Engineer: The target is a bacterial thioredoxin-like fold domain-containing protein, possibly just one domain of it. The site spans strands, a helical surface and nearby loops, and the binder is a nanobody.

Target sequence: MNVRIIATRGCSHRHNLERELKDLAIVYEVLFVEDHPEIVQRYNIRHSPNLVVDEEVVFRRQPTEDELRALFKSN

Starting nanobody: EVQLVESGGGLVQPGGSLTLSCAASGFLINNTIRAWYRQAPGKKRELVAFITPKRSNYYMDSVKGRFTISRDNAKNSVYLQMNSLRAEDTAVYYCAAGEYIDRPGSWGQGTLVTVSS

Predicted structure:
Amino acid sequence: MNVRIIATRGCSHRHNLERELKDLAIVYEVLFVEDHPEIVQRYNIRHSPNLVVDEEVVFRRQPTEDELRALFKSN
Amino acid sequence: EVQLVESGGGLVQPGGSLTLSCAASGFLINNTIRAWYRQAPGKKRELVAFITPKRSNYYMDSVKGRFTISRDNAKNSVYLQMNSLRAEDTAVYYCAAGEYIDRPGSWGQGTLVTVSS
Repeated sequence: MNVRIIATRGCSHRHNLERELKDLAIVYEVLFVEDHPEIVQRYNIRHSPNLVVDEEVVFRRQPTEDELRALFKSN
Repeated sequence: EVQLVESGGGLVQPGGSLTLSCAASGFLINNTIRAWYRQAPGKKRELVAFITPKRSNYYMDSVKGRFTISRDNAKNSVYLQMNSLRAEDTAVYYCAAGEYIDRPGSWGQGTLVTVSS
């Protein structure tokens, strides 16, 4: 499972998403649109943050706790 | 804008089955997650299941193995097959397009499922 956060550097909500992923013990990486402008078109990024799992943008917003549990804890 | 219409609710005995349907209009619906939520009287609305555009599906633990979410992008529809129903599944069930979950009107009117002997 490959997990990425795509965000702007100024996105305050990104820190909450990182905390939630760390609390779930999920290994992830952060890609900033400022460092990788090509990802904006590739993933059709319009907002921040975005959660990408295995090359699919699953959320284009801050996900809820229920959504994260359903995504990661139900294995 | 997106319009969502749920259907298929009803009264069913414990152990029974129902299929819920949600028809949607809107150009963006096929590129979003589709979700079912439910709300029982006096309780918070809770996620039941969601399905991604690539058809990966995810469930809350309380329904896993009993409920199946699916989507038909050609019909702009999402379905929830509910098997082995229990009294605690009694709720109003709402469908949602995931990118619009926090907007007024991003939910359908709901369809009532009552599980009672």

How do they fit together?

Analyst: All structures and outcomes here are computed predictions, with no experimental confirmation. Numbering is sequential along each chain and follows no antibody scheme.

Binder I33, F50 and Y58 cover a hydrophobic patch formed by target V58, F59, A70 and L71. CDR2 meets target E56, CDR3 lies against target R60 and R61, and the framework reaches target D66, E67 and S74. Each design is compared with the parent, meaning the best design so far.

Engineer: What does Y100D do? That CDR3 tyrosine has no stable contact with the target.

Analyst: Predicted affinity increases, and this design becomes the parent. The aspartate has no steady partner either, though binder F50 gains a contact with target E67. A negative charge may suit the nearby target arginines, but the contacts do not establish that.

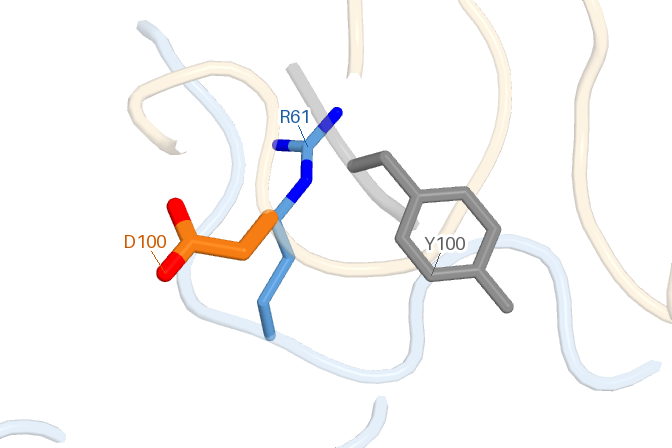
Y100D is shown near target R61, with the old side chain gray, the new one orange and the target's residues blue. Throughout, dashed lines are the polar contacts of just the one model drawn; the text follows the consensus of the predictions, so the two can differ.

Engineer: In CDR1, I33 rests against target V58 and F59. What about I33W?

Analyst: Predicted binding is much weaker, and the nanobody can no longer be placed reliably. Tryptophan is probably too large for the space that isoleucine fills.

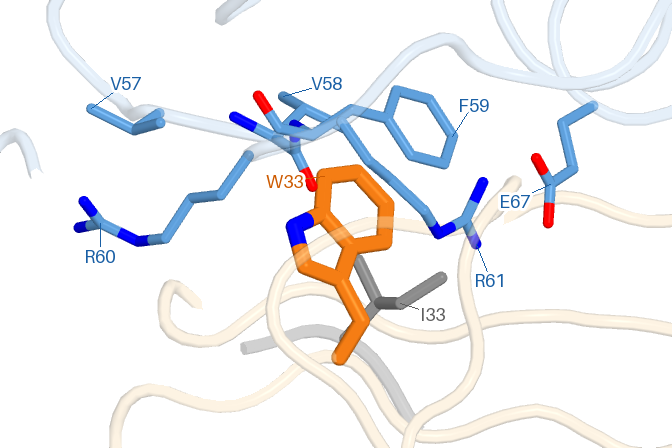
I33W is laid onto the parent's pose beside target V57, V58, F59, R60, R61 and E67.

Engineer: Binder E99 lies against target R60 and has a backbone hydrogen bond with target R61. How does E99Q fare?

Analyst: It is predicted to weaken binding, with no dependable pose to inspect. Glutamine keeps the size but removes the charge, so the likely cost is attraction to target R60, which forms a salt bridge with this glutamate in the starting design.

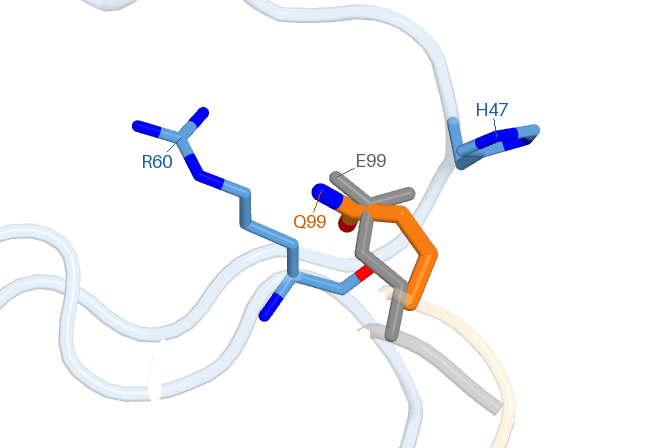
E99Q is shown with target H47 and R60.

Engineer: F50V changes a CDR2 residue that touches target F59, E67 and L71. What happens?

Analyst: Predicted affinity decreases sharply, and the arrangement of the complex becomes uncertain. Valine is still hydrophobic, but it probably cannot reach across from the target's strand to its helix as the ring does.

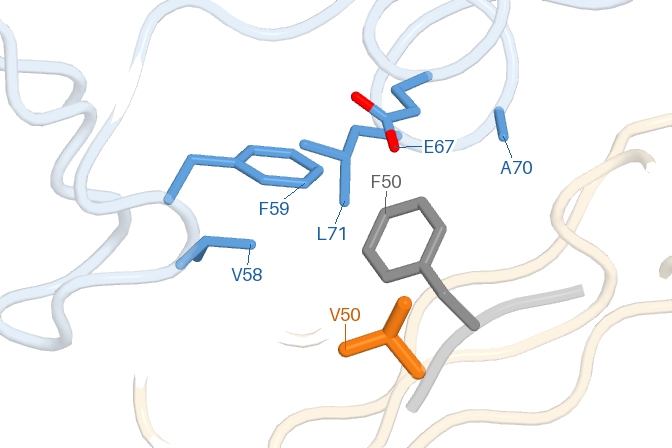
F50V appears with target V58, F59, E67, A70 and L71.

Engineer: Binder K54 sits against target E56 and makes a backbone hydrogen bond with it. What about K54D?

Analyst: That is predicted to impair binding severely, and no trustworthy pose emerges. Aspartate could in principle keep a backbone bond, but it brings a negative charge beside a glutamate, so repulsion may contribute.

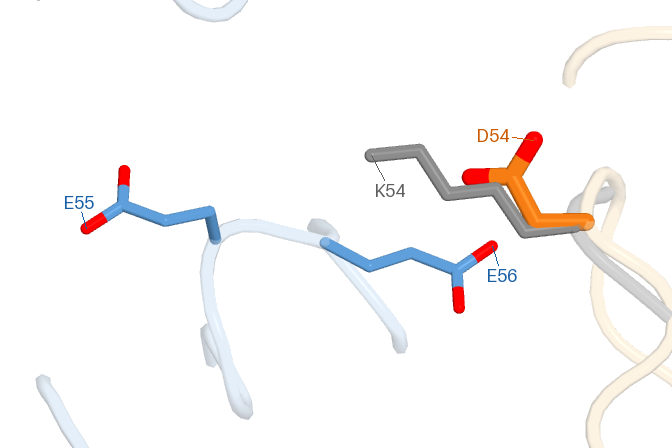
K54D is overlaid on the parent's pose near target E55 and E56.

Engineer: Binder P53 and S56 each only graze target E56. How does P53Y+S56V compare?

Analyst: Predicted binding is weaker, and the placement is too uncertain to assign contacts. Losing proline may loosen CDR2, while valine puts a nonpolar group near an acid. This design cannot separate the two effects.

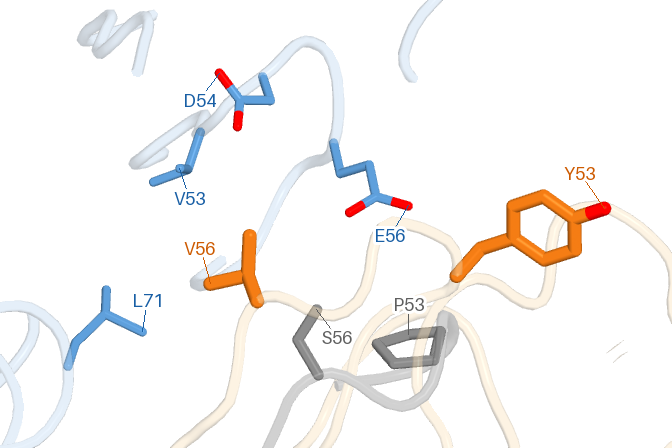
P53Y+S56V is shown with target V53, D54, E56 and L71.

Engineer: And K54G, which removes the side chain lying against target E56?

Analyst: Predicted affinity decreases greatly, without a reliable pose. Glycine is uncharged, so repulsion cannot explain both mutations at this position. More likely the lysine itself helps, through its packing, its positive charge or its support for the loop's shape.

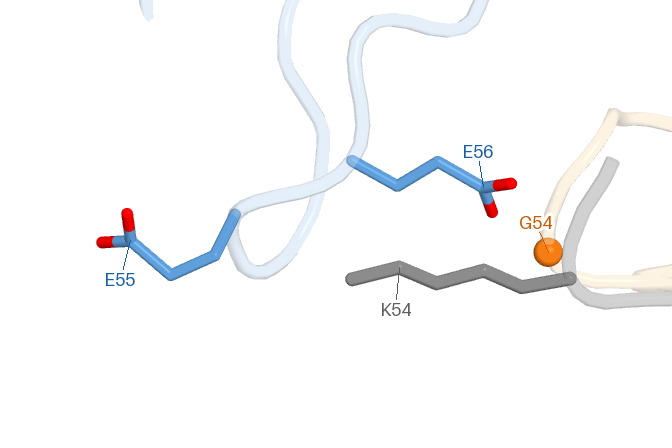
K54G is laid onto the parent's pose beside target E55 and E56.

Engineer: Binder Y59 makes only marginal contact with target A70. What does Y59L do?

Analyst: It is predicted to weaken binding, and the docking is unsettled. So light a contact does not explain the loss.

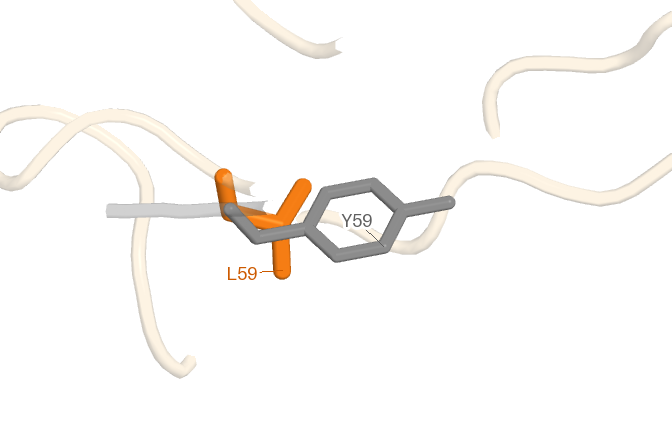
Y59L is shown with no target residue close enough to draw.

Engineer: What about Y59M, with a more flexible side chain replacing that tyrosine near target A70?

Analyst: Predicted binding is far weaker than the parent's, again with no clear pose. Neither nonaromatic replacement stands in for tyrosine, which may support the nanobody's own structure around CDR2.

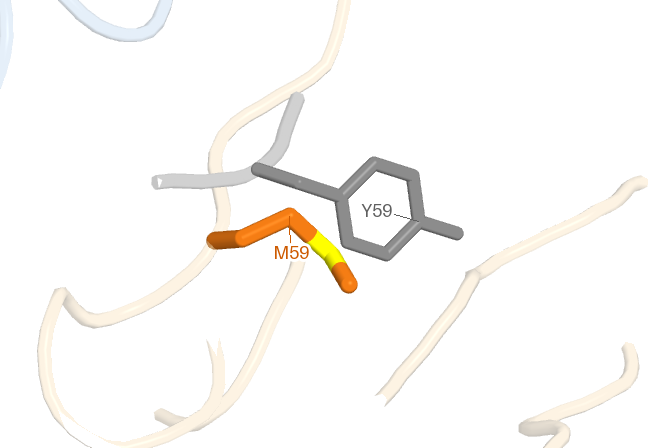
Y59M is shown with no target residue within drawing range.

Engineer: S56R replaces the binder serine that brushes target E56. How does it fare?

Analyst: The modelled interface improves, so the parent now carries Y100D+S56R. The arginine forms a salt bridge with target E56 and a hydrogen bond to the backbone of target V53. Its length and positive charge appear to let it engage groups that serine cannot.

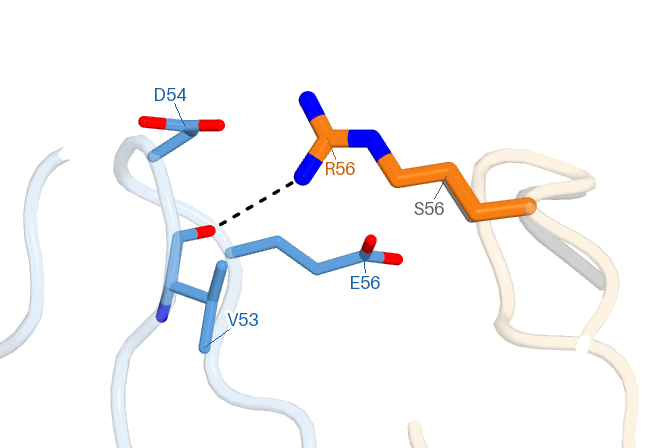
S56R appears with target V53, D54 and E56.

Engineer: Binder T52 touches target E56 and hydrogen bonds to it. What follows from T52V?

Analyst: Predicted affinity decreases steeply, and the binder has no well-defined placement. Valine has nearly the shape of threonine but lacks its hydroxyl, which points to the hydrogen bond as the important feature.

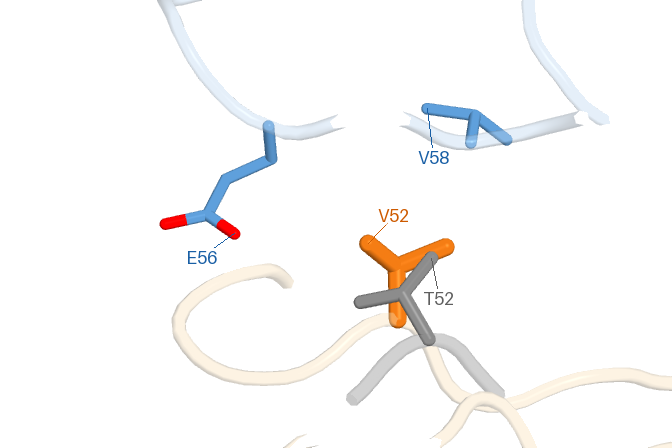
T52V is shown with target E56 and V58.

Engineer: In this parent, binder F50 still contacts target F59, E67 and L71. What does F50V do here?

Analyst: Once more, predicted binding is much weaker and the pose is unreliable. The added salt bridge apparently cannot make up for losing the aromatic packing.

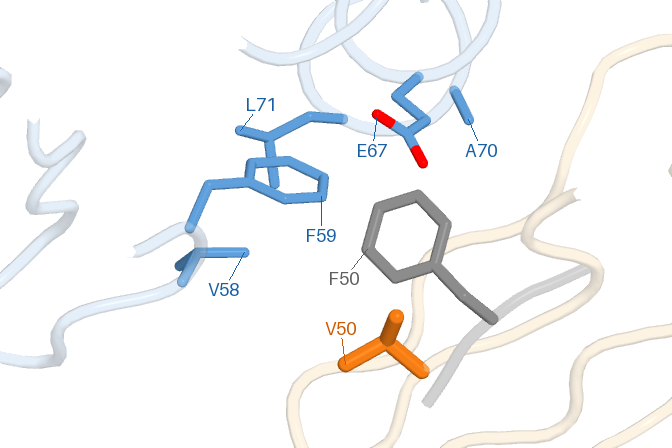
F50V is drawn among target V58, F59, E67, A70 and L71.

Engineer: P53R puts a positive charge where the binder's proline skims target E56. What is the result?

Analyst: It is predicted to impair binding greatly, leaving no dependable contacts to read. Being near an acid does not seem enough to make a position suit arginine. Proline's restraint on the backbone may matter more here.

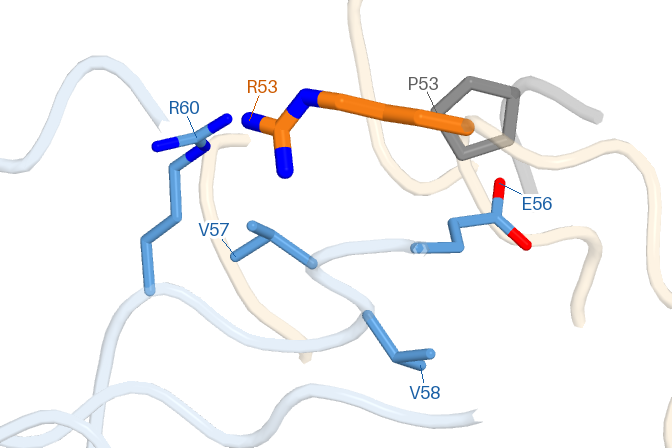
P53R is overlaid on the parent's pose with target E56, V57, V58 and R60.

Engineer: In CDR3, G98 has a backbone hydrogen bond with target R61, and I101 lightly touches target R61, T64 and E67. What about G98D+I101G?

Analyst: Predicted binding is much stronger, and both mutations join the parent. Binder D98 forms a salt bridge with target R61, while G101 just grazes target H47. Binder D100 now gains a salt bridge with target R46 and a hydrogen bond to target H47.

There are apparent costs: binder Y37 loses its hydrogen bond to target E67, and binder R103 comes close to the like-charged target R61. The acidic loop probably matches this basic region well enough to outweigh them. Glycine may help it settle there, but this design alone cannot divide the credit.

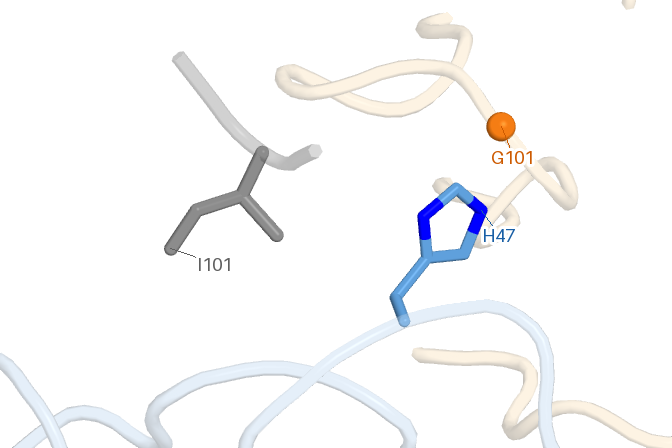
I101G is shown near target H47, with the earlier binder laid onto this design's pose.

Engineer: Binder P53 still has only a glancing contact with target E56. What does P53Y do by itself?

Analyst: The modelled interface deteriorates. The tyrosine makes a backbone hydrogen bond with target E56, but binder N31 in CDR1 loses the one it has with target R60 in the parent. Replacing proline may shift how the neighboring loops sit.

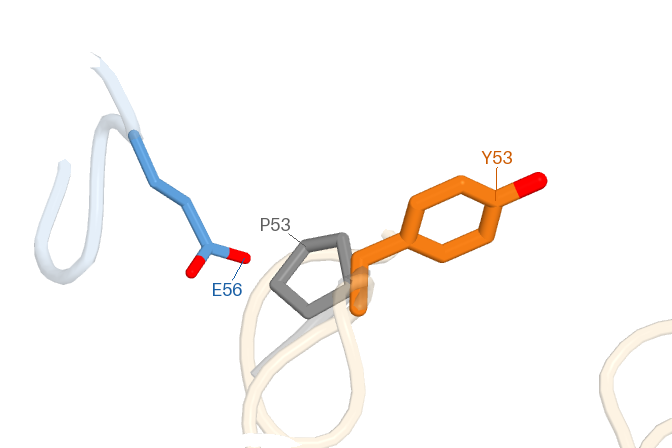
P53Y appears beside target E56.

Engineer: D98G restores glycine where the binder's aspartate pairs with target R61. How does that compare?

Analyst: Predicted affinity decreases sharply. The glycine has no lasting target contact, and the hydrogen bonds from binder N31 to target R60 and from binder D100 to target H47 disappear. Binder R103 also no longer sits close to target R61, which does not offset the losses. Because G101 stays in place, this isolates D98 as important in this parent, probably as an anchor for CDR3.

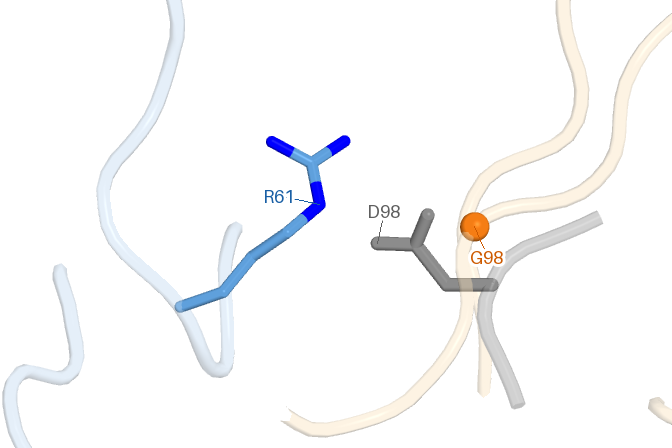
D98G is shown with target R61.

Engineer: And P53G, at the proline on the fringe of target E56?

Analyst: It is predicted to weaken binding greatly. Glycine gains a backbone hydrogen bond with target E56, but binder T52 loses its packing against target V58. The hydrogen bonds from binder N31 to target R60 and from binder D100 to target H47 go too. Aromatic, charged and tiny replacements all fall short, which suggests that proline's rigidity is what counts.

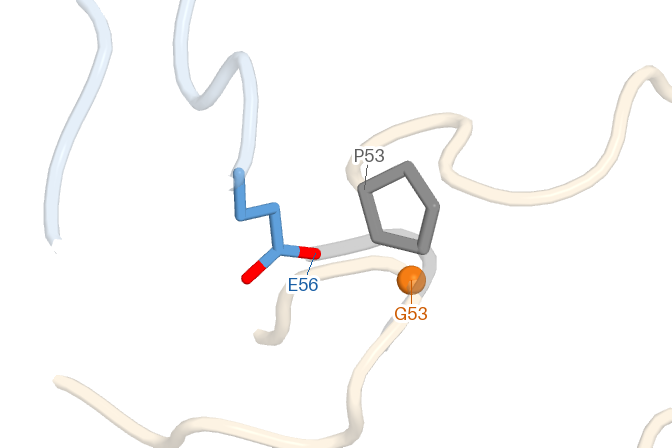
P53G is drawn next to target E56.

Engineer: Binder R56 has its salt bridge with target E56 and its bond to the backbone of target V53. What does R56N do?

Analyst: The modelled interface deteriorates substantially. Asparagine hydrogen bonds to target E56 but keeps neither of those interactions, and binder N31 loses its backbone bond with target R60. A short, neutral side chain seems to lack the reach and charge this position rewards.

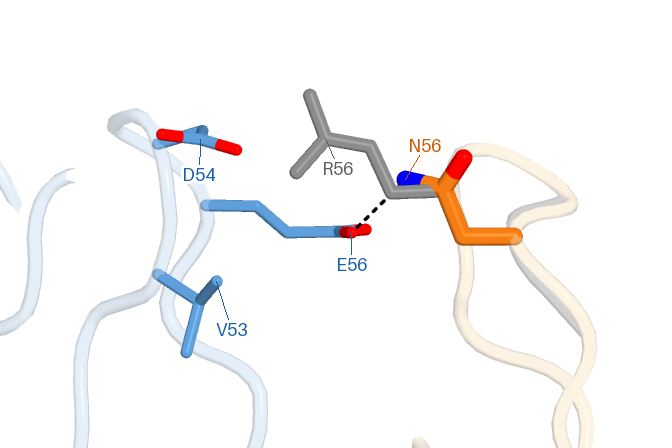
R56N is shown with target V53, D54 and E56.

Engineer: Which design is best overall?

Analyst: It is the one carrying S56R+G98D+Y100D+I101G. Its predicted binding is much stronger than the starting nanobody's, and its interface is modelled with confidence.

Final sequence: EVQLVESGGGLVQPGGSLTLSCAASGFLINNTIRAWYRQAPGKKRELVAFITPKRRNYYMDSVKGRFTISRDNAKNSVYLQMNSLRAEDTAVYYCAADEDGDRPGSWGQGTLVTVSS

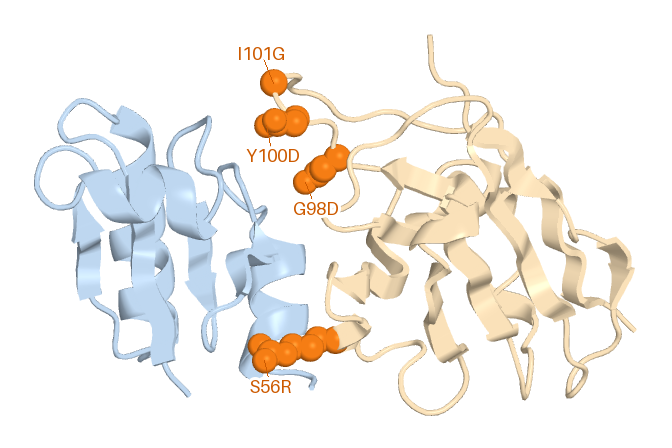
The whole final complex shows the target in pale blue and the binder in pale orange, with side chains that differ from the start as orange spheres.

Engineer: What does this target want from a binder?

Analyst: The predictions favor a closely fitted hydrophobic center with complementary charges around it. In the center, that means a modest aliphatic side chain at binder position 33 against target V58 and F59, and an aromatic ring at binder position 50 against target F59 and E67. Binder L47, Y58, M60 and K64 extend the interface, though no mutation here tests them.

Around target E56, they favor the hydroxyl of binder T52 and the long, positive side chains of K54 and R56. Facing target R46, H47, R60 and R61, they favor an acidic CDR3 with D98, E99 and D100, accompanied by G101, whose own contribution is unresolved.

They argue against a bulky ring at binder position 33, a small side chain at 50, and removing the hydroxyl or those complementary charges. They also favor keeping binder P53 and Y59, which hardly contact the target but may hold the binding surface in shape.